# Nanobody variants against the Rho-binding antiterminator

Target, the bacterial Rho-binding antiterminator: MSRISQDDVGRCDFLDVLEEAVTRGRPVAVQLRAGETFIDQLLDVLTENGDEFAVFRQHDRVSIGEISAVSRPEPSRAP

Starting nanobody, numbered sequentially along the chain: QVQLQESGGGLVQPGGSLRLSCAASGTSSSLYVMGWYRQAPGKERELVASITRRGRTFYAESVEGRFTISRDNVKNTLYLQMNSLKPEDTAMYYCRDIFYNSWGQGTQVTVSS

The predicted pose of the binder on its target:
């Protein structure tokens, strides 16, 4: 999939995208609002004390509000 | 912070079974996403299985069909039923509270004739 921006699609649609990724077990490329990016498997999306979180296989959990966008990691390509 | 205590490891023959347990205790009463990881000598620690609070599971391809993760939310206990064990399953197995990033001390599983 192309880049899905939370600001473009809204929180509800963004959460649906994340839940699909959890169900499929696929890695996602995550772009944080602070600019950091990483690739990891999303294990769950949940609410804790009124805040929503994405939980990953290797990376520390991230508040959904801190995520700018997600995309499918592309297979390696020749330049 | 939760405290995690694994048990149930041991020596077993190929084709045998073991059931691992992980007892959780601490100041938090809620367990969210839990998992079992393993580390064989000379290898990186890898996720074996995870389970969400609502029961959605994930398994590494190498164990799917042979291992079953489960949890008892009343007892705050995580389980791993390991069937059809192979020598390559030999490793230290760790319980992890993935949401809070807390680890147990590990329990050794050795599969050898």
């Amino acid at each position: 999939m192309s880049r899905i921006s939370q600001d473009d699609v809204g929180r509800c649609d963004f959460l649906d995208v994340l839940e699909e990724a959890v169900t499929r077990g696929r890695p996602v490329a995550v772009q944080l609002r602070a600019g950091e990016t990483f690739i990891d498997q999303l294990l769950d999306v949940l609410t804790e004390n009124g805040d929503e979180f994405a939980v990953f296989r290797q990376h520390d959990r991230v508040s959904i509000g801190e995520i700018s966008a997600v995309s499918r990691p592309e297979p390696s390509r020749a330049p | 912070q939760v405290q995690l205590q694994e048990s149930g490891g041991g020596l077993v023959q190929p084709g045998g079974s073991l059931r691992l347990s992980c007892a959780a205790s601490g100041t938090s009463s809620s367990l969210y996403v839990m998992g079992w990881y393993r580390q064989a000598p000379g290898k990186e620690r890898e996720l074996v299985a995870s389970i969400t609070r609502r029961g959605r599971t994930f398994y590494a391809e190498s164990v799917e069909g042979r291992f079953t993760i489960s949890r008892d939310n009343v007892k705050n206990t995580l389980y791993l039923q390991m069937n059809s064990l192979k020598p390559e399953d030999t490793a230290m197995y760790y319980c992890r509270d993935i949401f809070y990033n807390s680890w147990g001390q590990g329990t050794q599983v050795t599969v050898s004739s």

Nothing here was measured in the lab: all structures and effects on binding are a model's predictions.

## 1. R56S/I98M/Y100V

R56S/I98M/Y100V ranked far lower than the starting design, which remained the template. In that design, binder R56 formed a salt bridge with target D44, I98 rested on target L43 and V55, and Y100 hydrogen-bonded to target E48. The variant could not be placed reliably. Removing partners for both acidic residues may have hurt, but no change was tested alone.

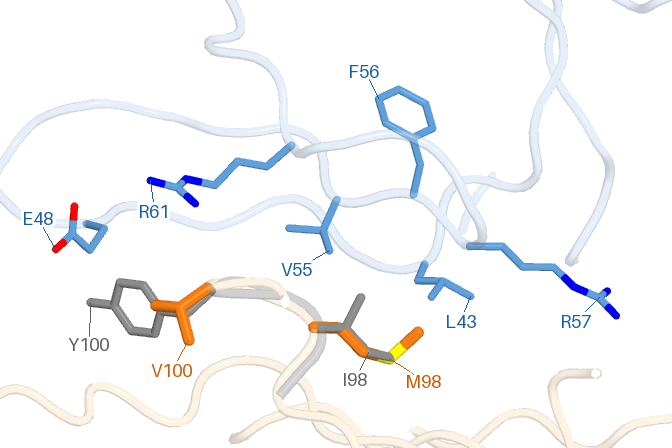
I98M/Y100V overlaid on the template's pose near target L43, E48 and V55, with old side chains gray, new ones orange and target residues blue. Here and below, any dashes link polar atoms that lie close in one sampled model; the text follows the consensus of the predictions, so the two can differ.

## 2. Y32N/F58S/Y100V

Y32N/F58S/Y100V brought a large predicted loss. Binder Y32 had lain against target L46 and E48, F58 against target Q41, and Y100 had hydrogen-bonded to target E48. No dependable pose emerged. Trading three aromatic rings for small side chains probably removed too much contact surface.

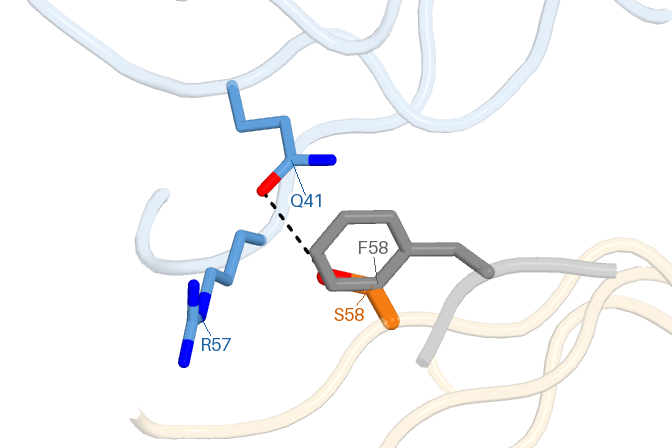
Binder F58S beside target Q41 and R57.

## 3. Y32K/S50V/Y100Q

Y32K/S50V/Y100Q was a much poorer predicted binder than the template. Binder K32 still touched target L46 and formed a salt bridge with E48, and binder V50 reached target L43, but Q100 held no steady contact.

Elsewhere, the backbone of binder R53 gained a hydrogen bond to target D44. However, binder R56 lost its salt bridge to that aspartate, R96 its bond to the target R57 backbone, and I98 its contact with target V55. The losses seemingly outweighed the additions.

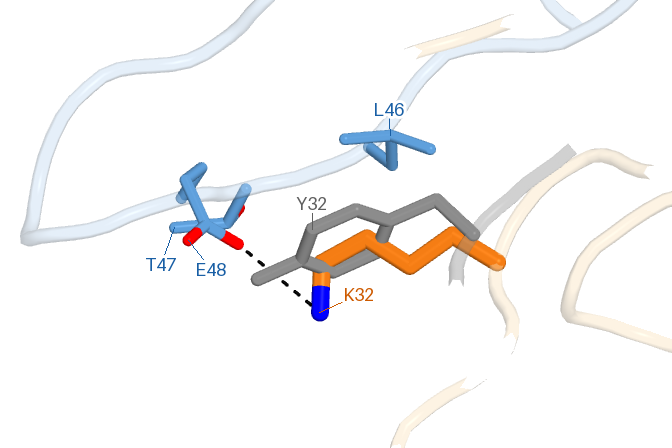
Binder Y32K beside target L46, T47 and E48.

## 4. F99Q

F99Q alone ranked far lower. Binder F99, in CDR3, had sat among target L46, E48, F53, V55 and R61, with its backbone hydrogen-bonded to R61. The variant had no reliable pose. A polar amide is likely a poor substitute for a phenyl ring on this largely hydrophobic patch.

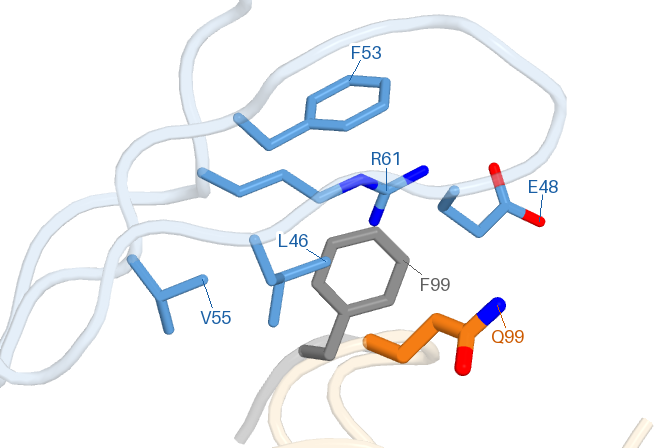
F99Q overlaid on the template's pose among target L46, F53, V55 and R61.

## 5. T52N/R53S/F99L

T52N/R53S/F99L gave a predicted gain and became the template. In CDR2, N52 stayed against target D44 and added a hydrogen bond to the target L43 backbone. Binder S53 bonded to D44 through both backbone and side chain, where R53 had made no steady contact.

Binder L99 covered less than phenylalanine had, keeping target L46 and the backbone bond to R61. Binder Y32 lost its contacts, and R56 gave up its salt bridge while reaching target T23. The new CDR2 hydrogen bonds plausibly made up for these losses, though no change was isolated.

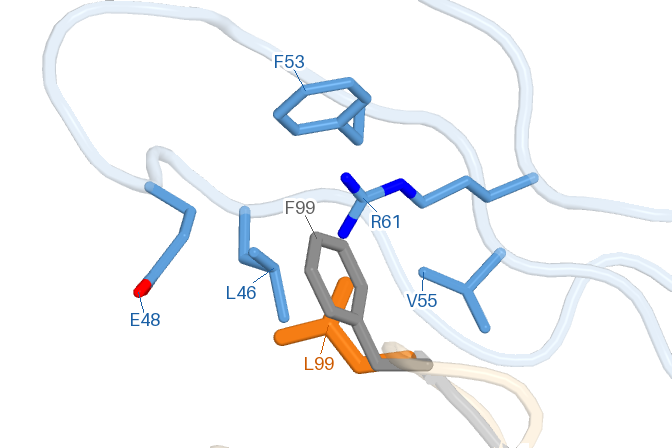
Binder F99L among target L46, F53, V55 and R61.

## 6. S50W/L99M/Y100R

S50W/L99M/Y100R ranked lower than the new template. Binder W50 met target L43, M99 spread across target L46, E48, F53 and R61, and R100 formed a salt bridge with target E48. Yet binder Y37 lost its bond to the target R57 backbone, while binder R56 and F58 left target V22 and Q41, respectively. The local additions may have come at the cost of fit elsewhere.

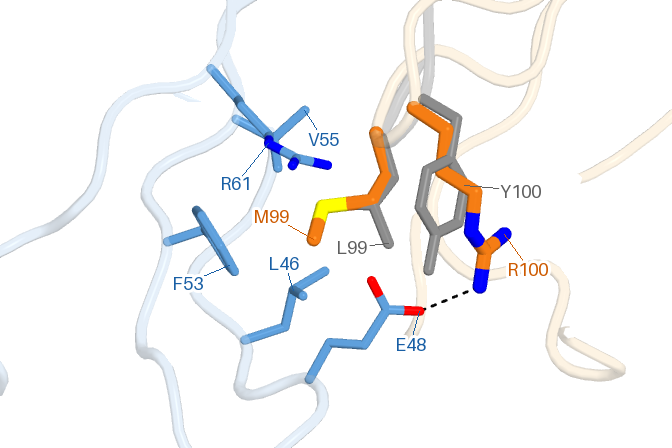
Binder L99M/Y100R near target L46, E48, F53 and R61.

## 7. N52T/F58L/L99W

With N52T/F58L/L99W, the predicted loss was large. The changes removed the asparagine that bonded to the target L43 backbone and the ring that lay against target Q41 and R57, and replaced the leucine beside target L46 with a much bulkier residue. Any of these could have contributed, and the pose was too uncertain to say which.

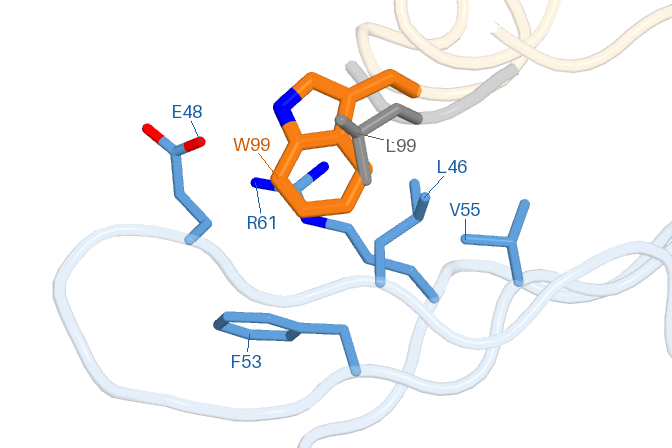
Binder L99W with target L46, F53, V55 and R61.

## 8. I98R

I98R made a far poorer predicted binder. Binder I98 had nestled against target L43 and V55, and with arginine the model found no convincing placement. A long, charged side chain is probably costly to bury against these hydrophobic residues.

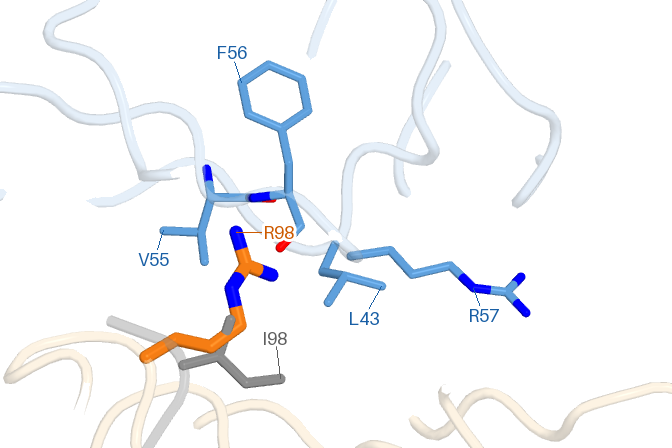
I98R overlaid on the template's pose near target L43, V55, F56 and R57.

## 9. I98F

I98F ranked about level with the template and was not carried forward. Binder F98 kept contact with target L43 and exchanged V55 for R57. Smaller shifts went both ways: binder Y32 regained target L46, for example, while binder F58 left target Q41. The position appeared to tolerate a larger side chain that was still hydrophobic.

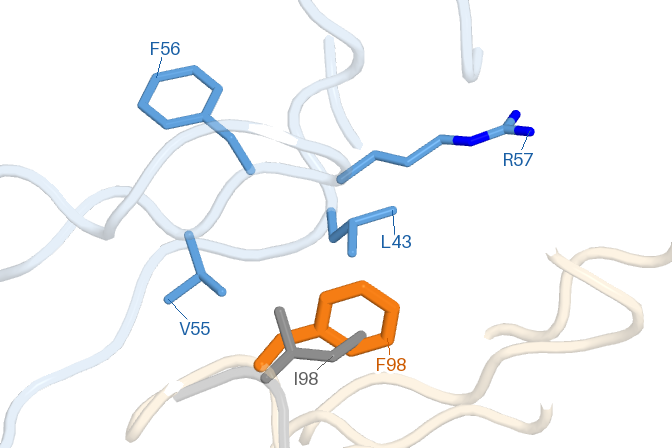
Binder I98F near target L43, V55, F56 and R57.

## 10. T57I

T57I ranked higher and became the template. Neither threonine nor isoleucine at binder position 57 touched the target steadily. Its neighbor R56, however, gained a hydrogen bond to the target T23 backbone, and binder Y32 and L99 picked up contacts with target L46 and E48, respectively. Direct contact does not explain the gain; isoleucine may have adjusted how CDR2 sat.

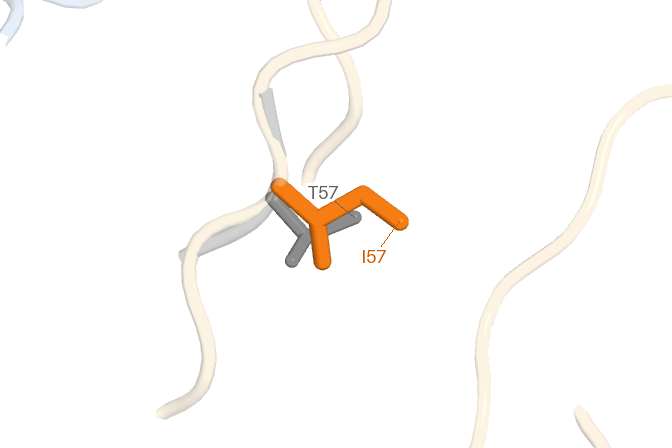
Binder T57I, with no target residue close enough to draw.

## 11. S30H/F58D/L99Q

S30H/F58D/L99Q produced a large predicted loss. Binder position 30 made no steady contact before or after, and D58 only grazed target Q41, where the phenyl ring had rested. Binder Q99 kept target L46 but lost E48 and the backbone bond to R61. This echoed F99Q and again suggested that glutamine suits the patch badly, although F58D may share the blame.

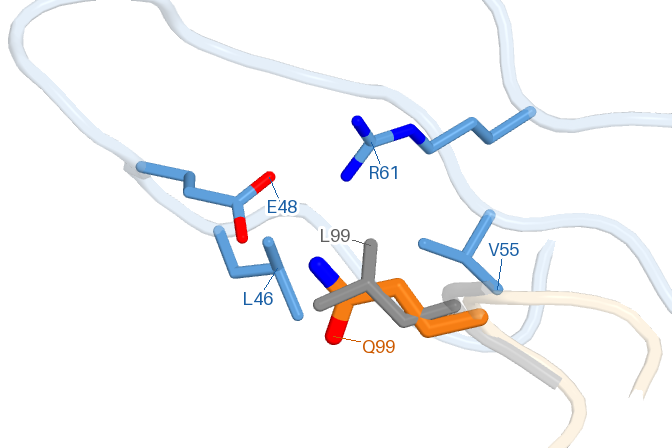
Binder L99Q near target L46, E48, V55 and R61.

## 12. Y32K

Y32K was a better predicted binder and was adopted as the template. Like tyrosine, this CDR1 lysine lay along target L46 and E48, and it added a salt bridge to E48. Its aliphatic stem apparently preserved the packing while its amine paired with the acid.

The same change had been part of variant 3, so that loss probably came from the accompanying changes or the earlier background.

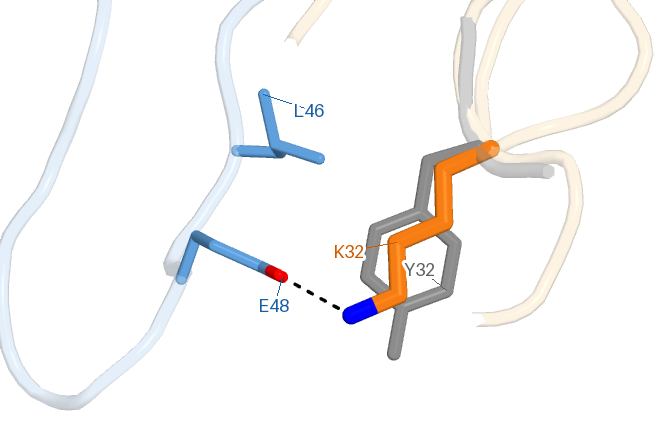
Binder Y32K beside target L46 and E48.

## 13. V33F

V33F ranked far below the updated template. Binder V33 had fitted against target D44, L46 and V55, and the variant could not be positioned with confidence. The space probably accommodates a small branched side chain but not a ring.

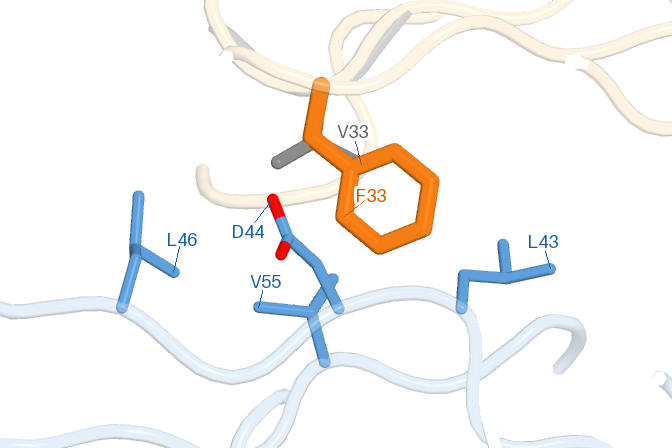
V33F overlaid on the template's pose near target L43, D44, L46 and V55.

## 14. S50M

S50M led to a large predicted loss. Binder S50 had only brushed target L43, whereas methionine pressed against it. Other contacts appeared, including a salt bridge from binder R96 to target D60, but binder V33 lost target D44 and V55, and binder F58 lost target Q41.

Extra bulk here may shift the neighboring residues off their partners. That would fit the lower ranks of the variants containing S50V and S50W.

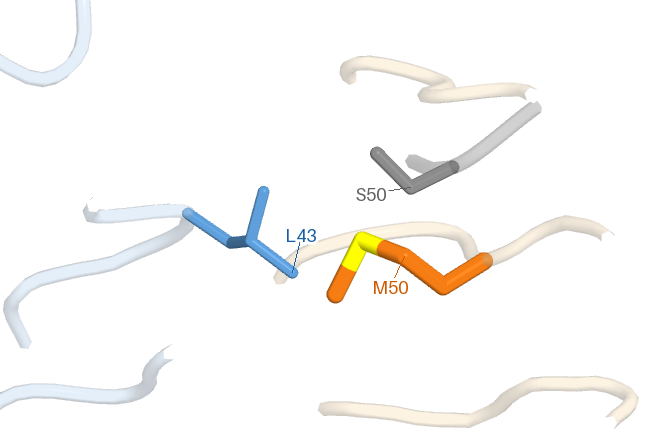
Binder S50M beside target L43.

## 15. F58D/R96G/L99Y

F58D/R96G/L99Y was a much poorer predicted binder. Binder Y99 covered the patch phenylalanine once occupied and hydrogen-bonded to target E48, while D58 bonded to target Q41. However, binder positions 96 and 37 both lost their bonds to the target R57 backbone, and binder K32 lost its salt bridge. A new backbone bond from binder L47 to target R57 apparently did not compensate.

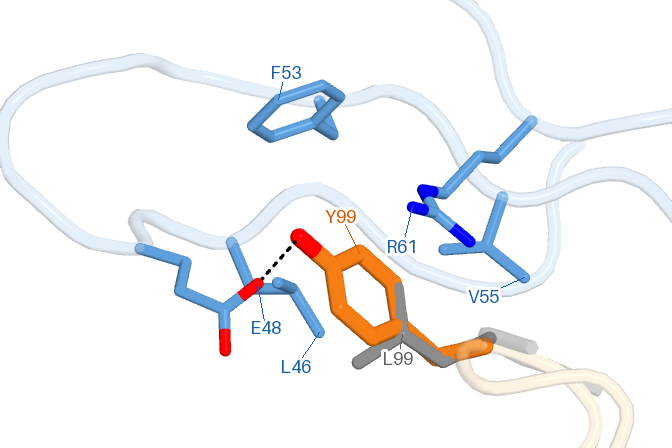
Binder L99Y among target L46, E48, F53, V55 and R61.

## 16. S53M/I98G/L99V

S53M/I98G/L99V ranked far lower. Binder M53 reached target L46 and kept the backbone bond to D44, but lacked the hydroxyl for the side-chain bond. Binder G98 lost target L43 and scarcely reached V55, and V99 touched only target R61, without the backbone bond. Shrinking both CDR3 residues likely left the hydrophobic surface poorly covered, though their effect cannot be separated from that of S53M.

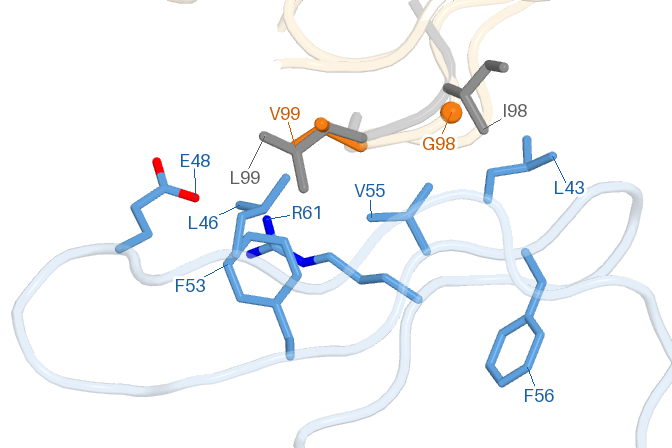
Binder I98G/L99V near target L43, L46, V55 and R61.

## 17. V33Y/I98K/Y100F

V33Y/I98K/Y100F gave a large predicted loss, and the template stayed. No trustworthy pose was obtained. The variant repeated two likely problems, a ring at binder position 33 and a charge at 98, where isoleucine had faced target L43 and V55. It also removed the Y100 hydroxyl that had bonded to target E48.

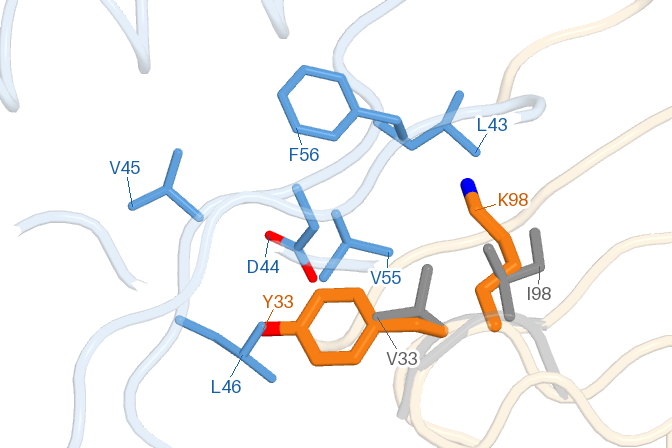
V33Y/I98K overlaid on the template's pose near target L43, D44, L46 and V55.

## The resulting design and what the target wants

The best design was variant 12, which carried Y32K/T52N/R53S/T57I/F99L. It ranked far higher than the start, and its interface was predicted with confidence.

Final sequence: QVQLQESGGGLVQPGGSLRLSCAASGTSSSLKVMGWYRQAPGKERELVASINSRGRIFYAESVEGRFTISRDNVKNTLYLQMNSLKPEDTAMYYCRDILYNSWGQGTQVTVSS

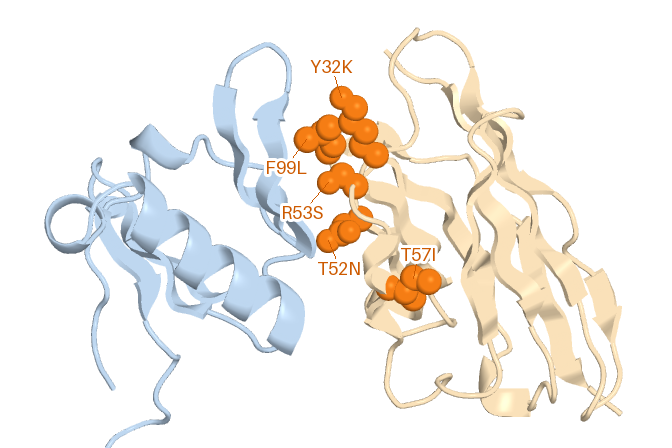
The whole final complex, with the target pale blue, the binder pale orange and side chains that differ from the start as orange spheres.

The predictions favor hydrophobic side chains over target L43, L46 and V55: a small valine at binder position 33, isoleucine or phenylalanine at 98, and leucine at 99, whose backbone bonds to target R61. Leucine arrived with other changes, so its advantage over phenylalanine is unproven.

Around this core, they favor polar partners for the target's acids. Binder K32 and Y100 engage target E48, binder N52 and S53 hold target L43 and D44, and binder N101 bonds to target D60. The best design also keeps binder Y37 and R96 bonded to the target R57 backbone, F58 against target Q41, and R56 against target V22 and T23. Binder I57 appears to help indirectly.

The predictions disfavor a ring at binder position 33, bulk at 50, positive charge at 98 and glutamine at 99. Every variant replacing binder F58 or Y100 also ranked lower, though always alongside other changes. Added contacts did not guarantee a predicted gain when established ones were lost elsewhere.